Reading a nanobody interface with acylphosphatase

The starting design is a nanobody that lays its CDR2 loop against helices of an acylphosphatase from Methanomethylovorans, while CDR3 reaches across neighbouring strands and loops. Every structure and effect on binding here is computed, not measured.

The target sequence: MVPEYPFMDDGRVLIEVRVCGRVQGVFFRQFTKNTAQELGIVGYARNLSDGCVQVLAEGPKQFVDAFVQRLRVGPPLSRVDSLDVEWKQPSGEFTSFVIRR

The starting nanobody: EVQLVESGGGLVQPGGSLTLSCAASGFTVSSYIMAWYRQAPGKKRELVAGIMKSGFTVYMDSVKGRFTISRDNAKNSVYLQMNSLRAEDTAVYYCATIKLFPSRGSLTIIPLLWGQGTLVTVSS

A model of the two together, with the target as the first chain:
């Protein structure tokens, strides 16, 4: 099959998300990575010392919006009490989505 | 033989509803990312909605809250429920399989297989 209409969404965004609640020790970072890989989102997730998870996510706006909605649900053992989004200038520095320590 | 066949298009008044269907043969829809695209006269074909292998959905901003993509694995079909239709929704709607290629903050979406399309006309 030859693609006739490769499509790139020029409305790219970079977000930093602080997710708080019961989000450490419940596979939240792995859930986030799996979700990002499915949606083509690049960036990282890491645990913060205050018990929250920091997520950087870069991709087309529509896919990043879907990604955030998935994070609000979280994996089964989690409880997301708050999710704060900060919008940033797209960096273009990420090539994949990784878990950071 | 691998194909996608759309149906359900037609003429509808503004504010009306239509359900588009996409029947797949030769492959299992749940094994692929399925999508609806549309092309209005004189415009580029654009992604309307997508449904991931996991069942998770993505929508273009202008159709959020009005359109719903769904998948019926038993019938090997994908649907687009279109509510609150507007004149600007007039287009040929295509069912497609797509692949995603992320790279350096960018995402390339490549349709791998197209149906032949079904026309939706929203007019008084």
């Amino acid at each position: 099959m030859v693609p006739e209409y490769p499509f790139m969404d020029d409305g790219r965004v970079l977000i930093e998300v602080r997710v708080c609640g019961r989000v450490q020790g419940v596979f939240f970072r792995q859930f986030t990575k799996n979700t990002a890989q499915e949606l083509g989102i690049v960036g990282y997730a890491r645990n913060l010392s205050d018990g929250c998870v920091q997520v950087l996510a870069e991709g087309p706006k529509q896919f990043v919006d879907a990604f955030v909605q998935r994070l609000r649900v979280g994996p089964p053992l989690s409880r997301v009490d708050s999710l704060d989004v900060e919008w940033k200038q797209p960096s273009g520095e990420f090539t994949s989505f990784v878990i950071r320590r | 033989e691998v194909q996608l066949v759309e149906s359900g298009g037609g003429l509808v008044q503004p504010g009306g509803s239509l359900t588009l269907s996409c029947a797949a043969s030769g492959f299992t829809v749940s094994s692929y990312i399925m999508a609806w695209y549309r092309q209005a006269p004189g415009k580029k074909r654009e992604l309307v909605a997508g449904i991931m292998k996991s069942g998770f959905t993505v929508y273009m901003d202008s159709v959020k809250g009005r359109f719903t993509i769904s998948r019926d694995n038993a019938k090997n079909s994908v649907y687009l429920q279109m509510n609150s239709l507007r004149a600007e929704d007039t287009a040929v709607y295509y069912c497609a399989t797509i692949k995603l290629f992320p790279s350096r903050g960018s995402l390339t979406i490549i349709p791998l297989l197209w149906g032949q399309g079904t026309l939706v006309t929203v007019s008084s």

Numbering runs sequentially along each chain and follows no antibody scheme. The binder's Leu47, Val58, Leu100, Leu107 and Ile109 gather around target Phe63. Binder Ser54 hydrogen-bonds to target Glu38, and binder Asp61 and Lys64 form salt bridges with target Lys61 and Asp65.

What happens with M52L+S106G? The binder's Met52 rests on target Glu38 and Leu39, while Ser106 only grazes target Met8 and Arg12. This variant ranks worse than the start, with no reliable pose. Branched leucine may fit the helix less well than flexible methionine, or glycine may loosen CDR3.

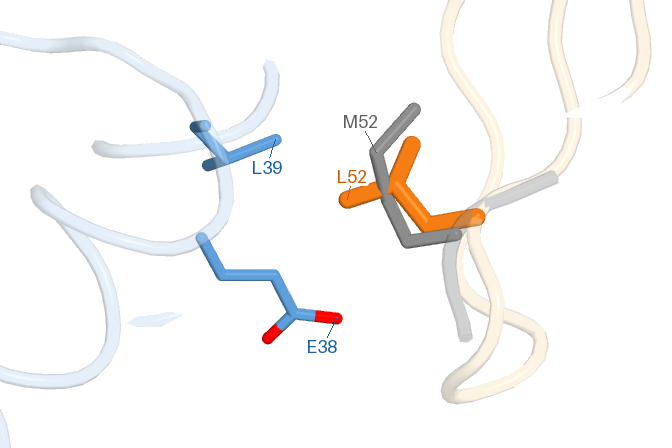
M52L beside target Glu38 and Leu39, with the old side chain gray, the new one orange and target residues blue. Only one of the repeated predictions is pictured each time, with dashes for its possible hydrogen bonds; the text goes by what most predictions agree on, which may be fewer bonds.

How about V58E+P111Y, where the valine lies against target Gln62 and Phe63 and the proline against target Tyr5? Binding is predicted to be far weaker, and the placement is uncertain. Burying a carboxylate beside a phenyl ring is a plausible cost, though the tyrosine may contribute.

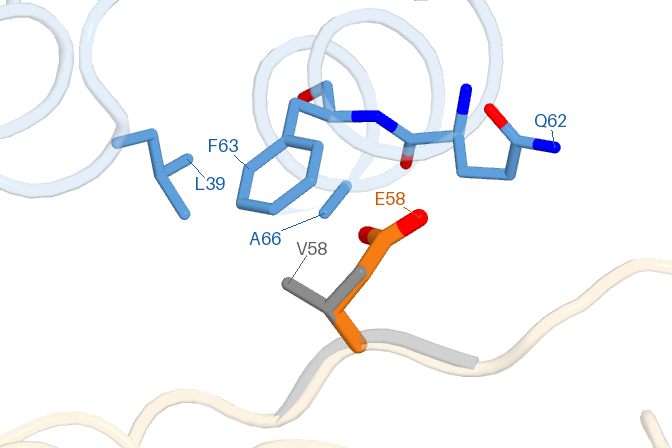
V58E laid onto the earlier pose, near target Gln62 and Phe63.

Binder Tyr59 brushes target Gln62, Arg104 leans on target Thr95, and Leu113 has no steady partner. What does Y59T+R104T+L113V do? It ranks better and becomes the working design. Thr104 sits against target Gly92, and binder Met60 and Asp61 now meet target Gln62. A smaller residue at 59 may let its neighbours settle closer, but no change can be credited alone.

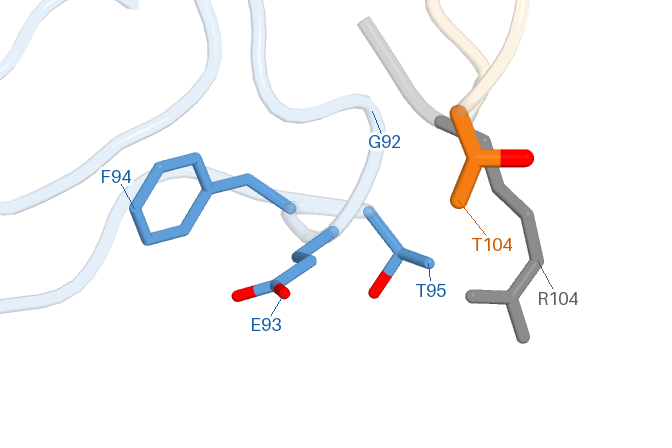
R104T beside the target loop from Gly92 to Thr95.

Where would you place L107T+P111L? Binder Leu107 covers target Gly40, Pro60 and Phe63, and Pro111 touches target Tyr5 and Pro6. The pair ranks worse. Thr107 hydrogen-bonds to the Gly40 backbone but leaves Phe63, and Leu111 keeps only Pro6. The lost packing seems to outweigh both that bond and a new salt bridge from binder Arg45 to target Glu4.

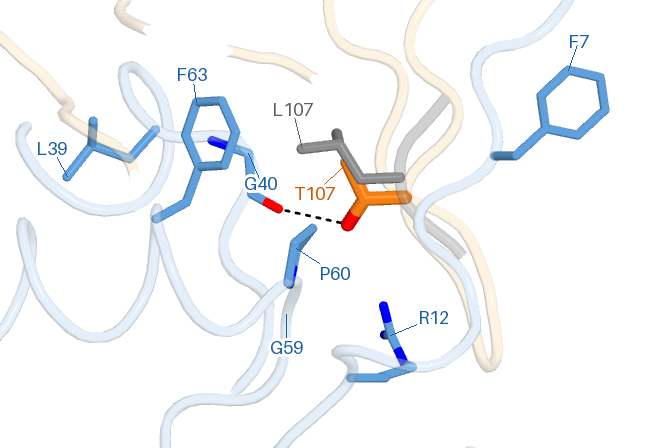
L107T among target Gly40, Pro60 and Phe63.

What follows from S103T+L107F+I109V? Binder Leu107 and Ile109 both touch target Phe63, while Ser103 skims target Arg12 and Phe94. The variant ranks far worse and cannot be placed reliably. Enlarging one side chain and shortening another may spoil the fit around Phe63, even though both stay hydrophobic.

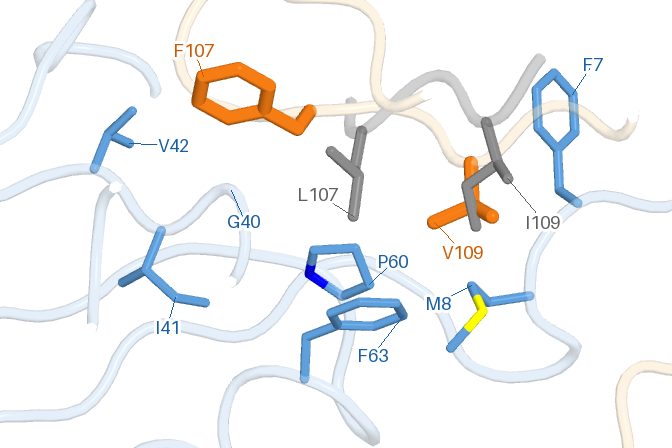
L107F and I109V near target Phe7, Pro60 and Phe63.

And M52E+G105Q, replacing the methionine on target Glu38 and Leu39 and a glycine just within reach of target Arg12? Predicted binding is far weaker, with no dependable pose. The new glutamate could repel Glu38, and glutamine may not suit a bend in the loop that glycine allows.

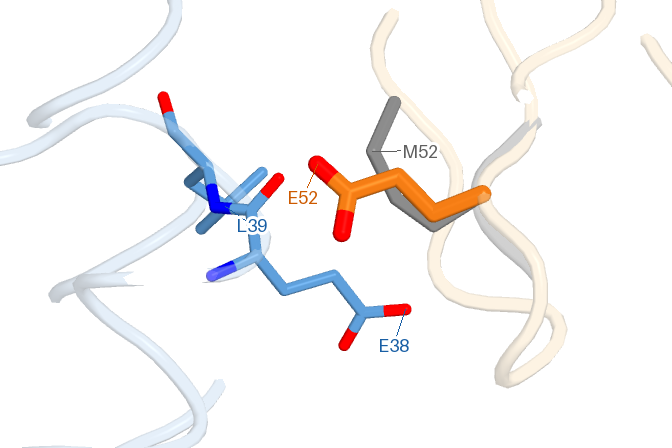
M52E laid onto the earlier pose, beside target Glu38 and Leu39.

How does V58T+G105E compare, given that the valine contacts target Gln62 and Phe63 and the glycine lies near target Arg12? It ranks far worse, leaving no trustworthy contacts to inspect. Threonine keeps valine's shape but brings a hydroxyl to a nonpolar contact; that, or the loss of glycine, could be responsible.

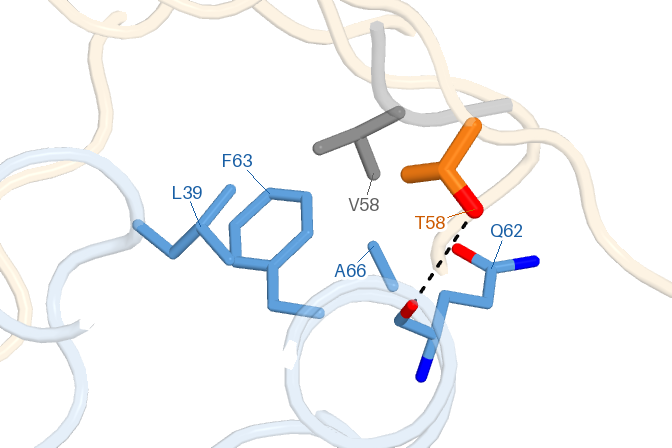
V58T facing target Gln62 and Phe63.

Suppose the same two positions change along with binder Pro102, which rests on target Gly40. What does V58I+P102M+G105D give? The nanobody is predicted to bind far more weakly, and its pose is unresolved. Isoleucine is a mild change, so suspicion falls on replacing proline and glycine, both of which can shape a loop.

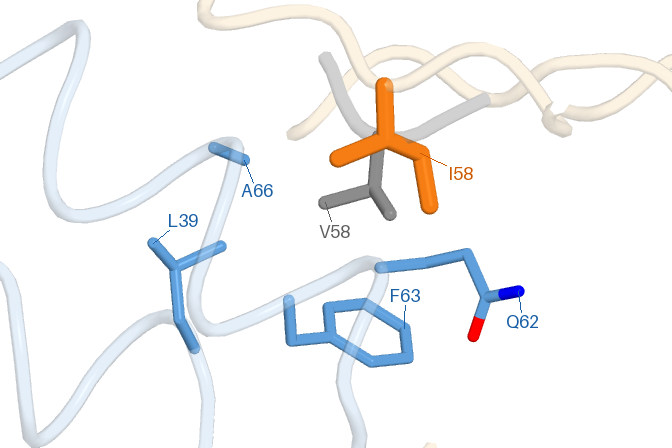
V58I near target Leu39, Gln62, Phe63 and Ala66.

What do you expect of P102L+L107W? Both old residues touch target Gly40, and the leucine also meets target Pro60 and Phe63. This variant ranks far worse, without a convincing pose. Tryptophan may be too large for leucine's space, and the loop may miss proline's stiffness.

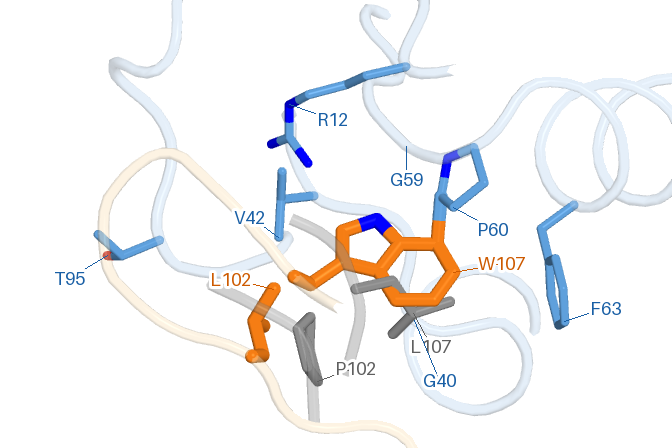
L107W and P102L around target Gly40, Pro60 and Phe63.

Binder Thr104 lies on target Gly92, and Ser106 lightly touches target Phe7 and Arg12. Which way does T104R+S106R go? It ranks better, and both changes are carried forward. The restored Arg104 hydrogen-bonds to the Gly92 backbone and pairs its own backbone with that of target Phe94. Binder Arg106 lies along Arg12, so the added contacts apparently outweigh the closeness of like charges.

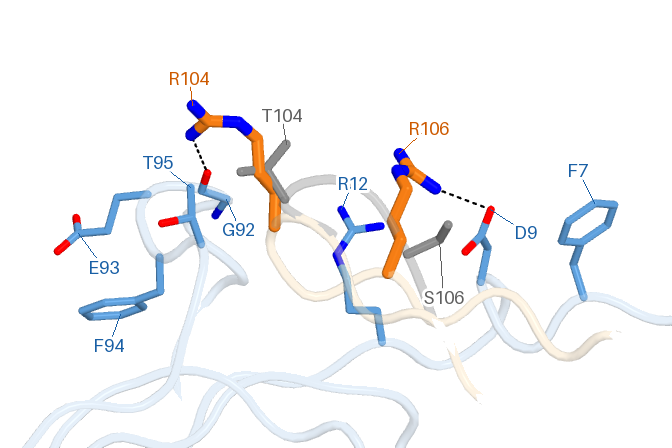
T104R and S106R with target Arg12, Gly92 and Phe94.

What difference does G105A+L107V make, adding a carbon here and removing one there? Binder Gly105 now skirts target Arg12, Val42, Phe94 and the stretch from Glu58 to Pro60, while Leu107 meets target Pro60 and Phe63. Computed binding is far weaker. Val107 no longer reaches Phe63, and Ala105 only grazes target Asp9 and Arg12, suggesting that even a methyl group may push the loop out of a snug site.

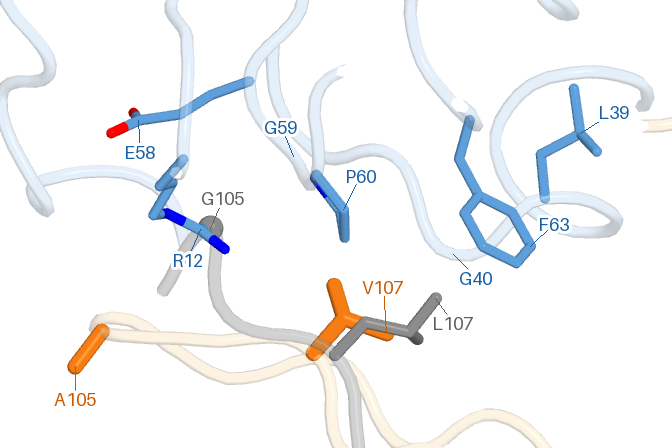
L107V and G105A near target Arg12, Pro60 and Phe63.

How does L100G+R104K fare? The leucine covers target Leu39 and Phe63, and the arginine bonds to target Gly92 and Phe94. It ranks far worse, and no credible pose emerges. Glycine probably leaves a hole in the hydrophobic contact, while lysine keeps arginine's charge but perhaps not its hydrogen-bond geometry.

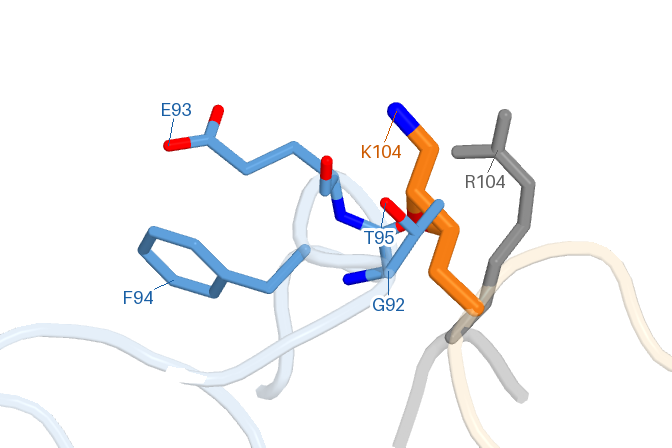
R104K alongside target Gly92, Phe94 and Thr95.

What about T59R+R104G, which alters that same arginine and a threonine at the edge of target Gln62? The prediction is far weaker binding. Gly104 hardly meets the target, although binder Gly105 picks up backbone bonds to target Arg12 and Phe94. Arg59 gains nothing, and binder Met60 and Asp61 come away from Gln62. Either loss of contact could explain the result.

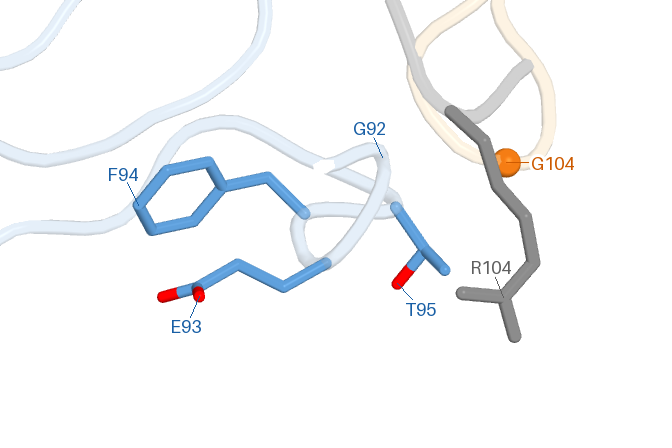
R104G next to target Gly92 through Thr95.

Where does V58W+G105D land, with the valine on target Gln62 and Phe63 and the glycine close to target Arg12 and Glu58? It ranks far worse. The pose shifts: Trp58 lies on target Phe63 and Ala66, and binder Ser54 loses its bonds to target Glu38, though Lys53 gains one. Tryptophan's bulk may displace the nanobody, and aspartate may be unwelcome near Glu58.

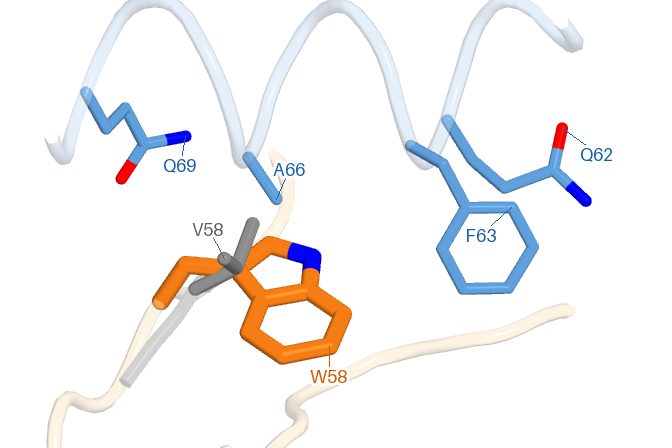
V58W near target Phe63 and Ala66, with the old binder laid onto the new pose.

Binder Phe56 rests against target Arg70, and binder Arg106 against target Arg12. What comes of F56I+R106Y? This variant is predicted to bind far more tightly and becomes the working design. Ile56 keeps Arg70 and adds target Leu39, Tyr106 both lies against Arg12 and hydrogen-bonds to it, and the backbone of binder Lys53 bonds to target Glu38. Closer packing and relief of charge repulsion are both likely contributors.

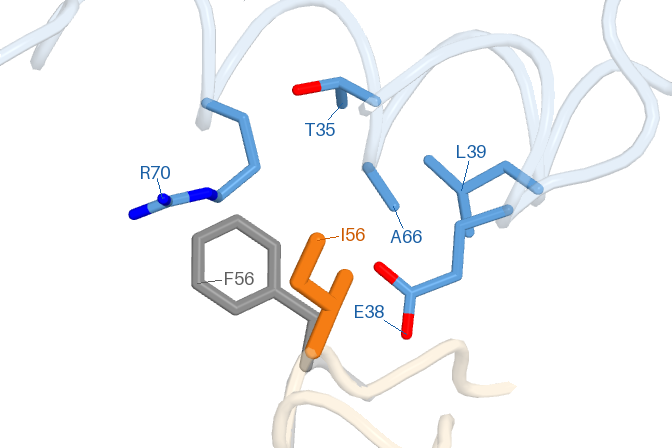
F56I among target Glu38, Leu39 and Arg70.

What is the effect of K53L+Y106F, at the two residues that have just gained bonds to target Glu38 and Arg12? The ranking is about the same, so the working design stands. Leu53 keeps the backbone bond, which needs no particular side chain. Phe106 loses its hydrogen bond but stays against Arg12, suggesting that the ring matters more than the hydroxyl.

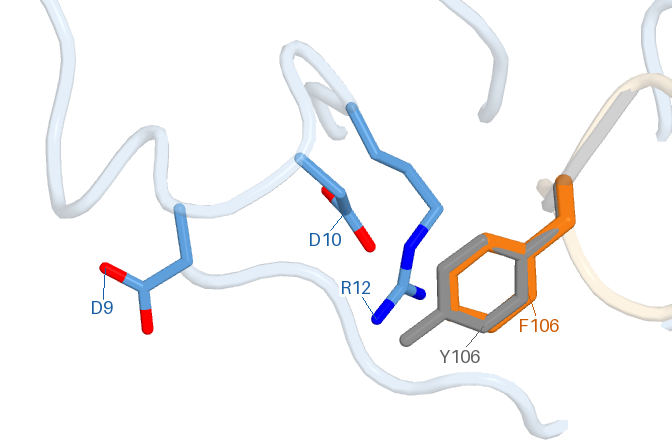
Y106F beside target Asp9, Asp10 and Arg12.

How would you rank M52K+G105Y+I110E? The methionine sits on target Glu38 and Leu39, the glycine borders target Arg12 and Phe94, and the isoleucine grazes target Pro3. The variant ranks far worse, with its placement in doubt. Lysine might complement Glu38, but it could sit poorly on Leu39, and tyrosine probably lacks room at 105.

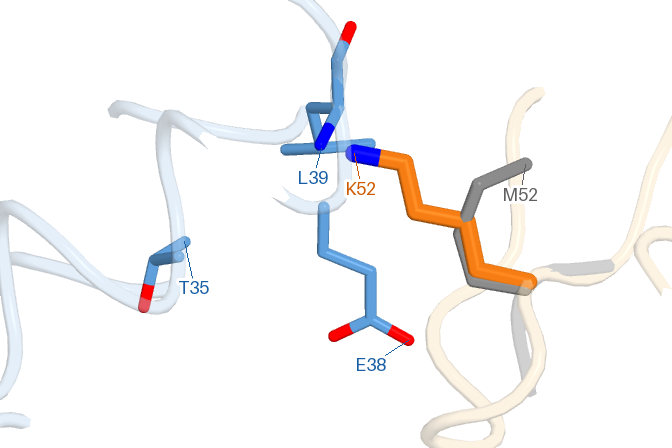
M52K laid onto the earlier pose, near target Thr35, Glu38 and Leu39.

And P102R+P111A, where the first proline touches target Gly40 and the second now has no lasting contact? Predicted binding is weaker. Arg102 bonds to the Gly40 backbone and reaches target Val42, but binder Arg104 loses its bonds to target Arg12 and Gly92. A gain at one position seems to cost more elsewhere in the loop.

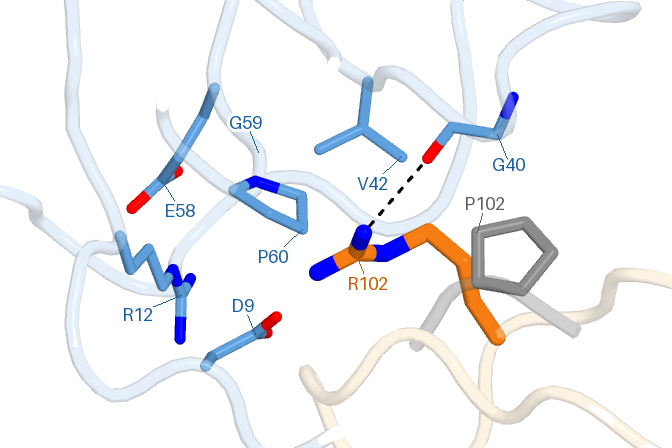
P102R with target Arg12, Gly40 and Val42.

The best design overall carries F56I+Y59T+S106Y+L113V relative to the start. It ranks far better than that design, and its interface is predicted with confidence.

Its sequence: EVQLVESGGGLVQPGGSLTLSCAASGFTVSSYIMAWYRQAPGKKRELVAGIMKSGITVTMDSVKGRFTISRDNAKNSVYLQMNSLRAEDTAVYYCATIKLFPSRGYLTIIPLVWGQGTLVTVSS

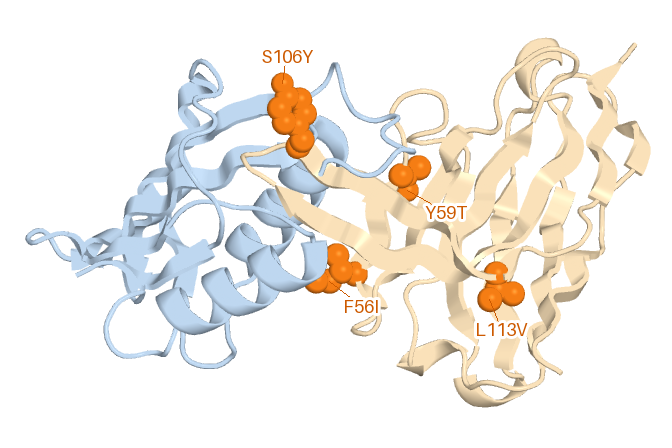
The final complex, with the target pale blue, the binder pale orange and side chains that differ from the start as orange spheres.

What, then, does this target want from a binder? The predictions favor medium-sized aliphatic side chains around target Phe63 and Leu39, supplied by binder Leu47, Met52, Ile56, Val58, Leu100, Leu107 and Ile109. Beside that patch, they favor hydrogen bonds from binder Ser54 and the backbone at 53 to target Glu38, an arginine at 104 along the target's Gly92 to Thr95 loop, and an uncharged aromatic ring at 106 against target Arg12.

They disfavor charge at binder position 52, polar or bulky residues at 58, and either shrinking or enlarging Leu107. They also favor keeping binder Pro102 and especially Gly105, since every variant that replaces this glycine ranks far worse. Because the changes come in groups, each preference is an inference, but together they point to preserving the hydrophobic fit and the shape of CDR3 while refining the contacts around them.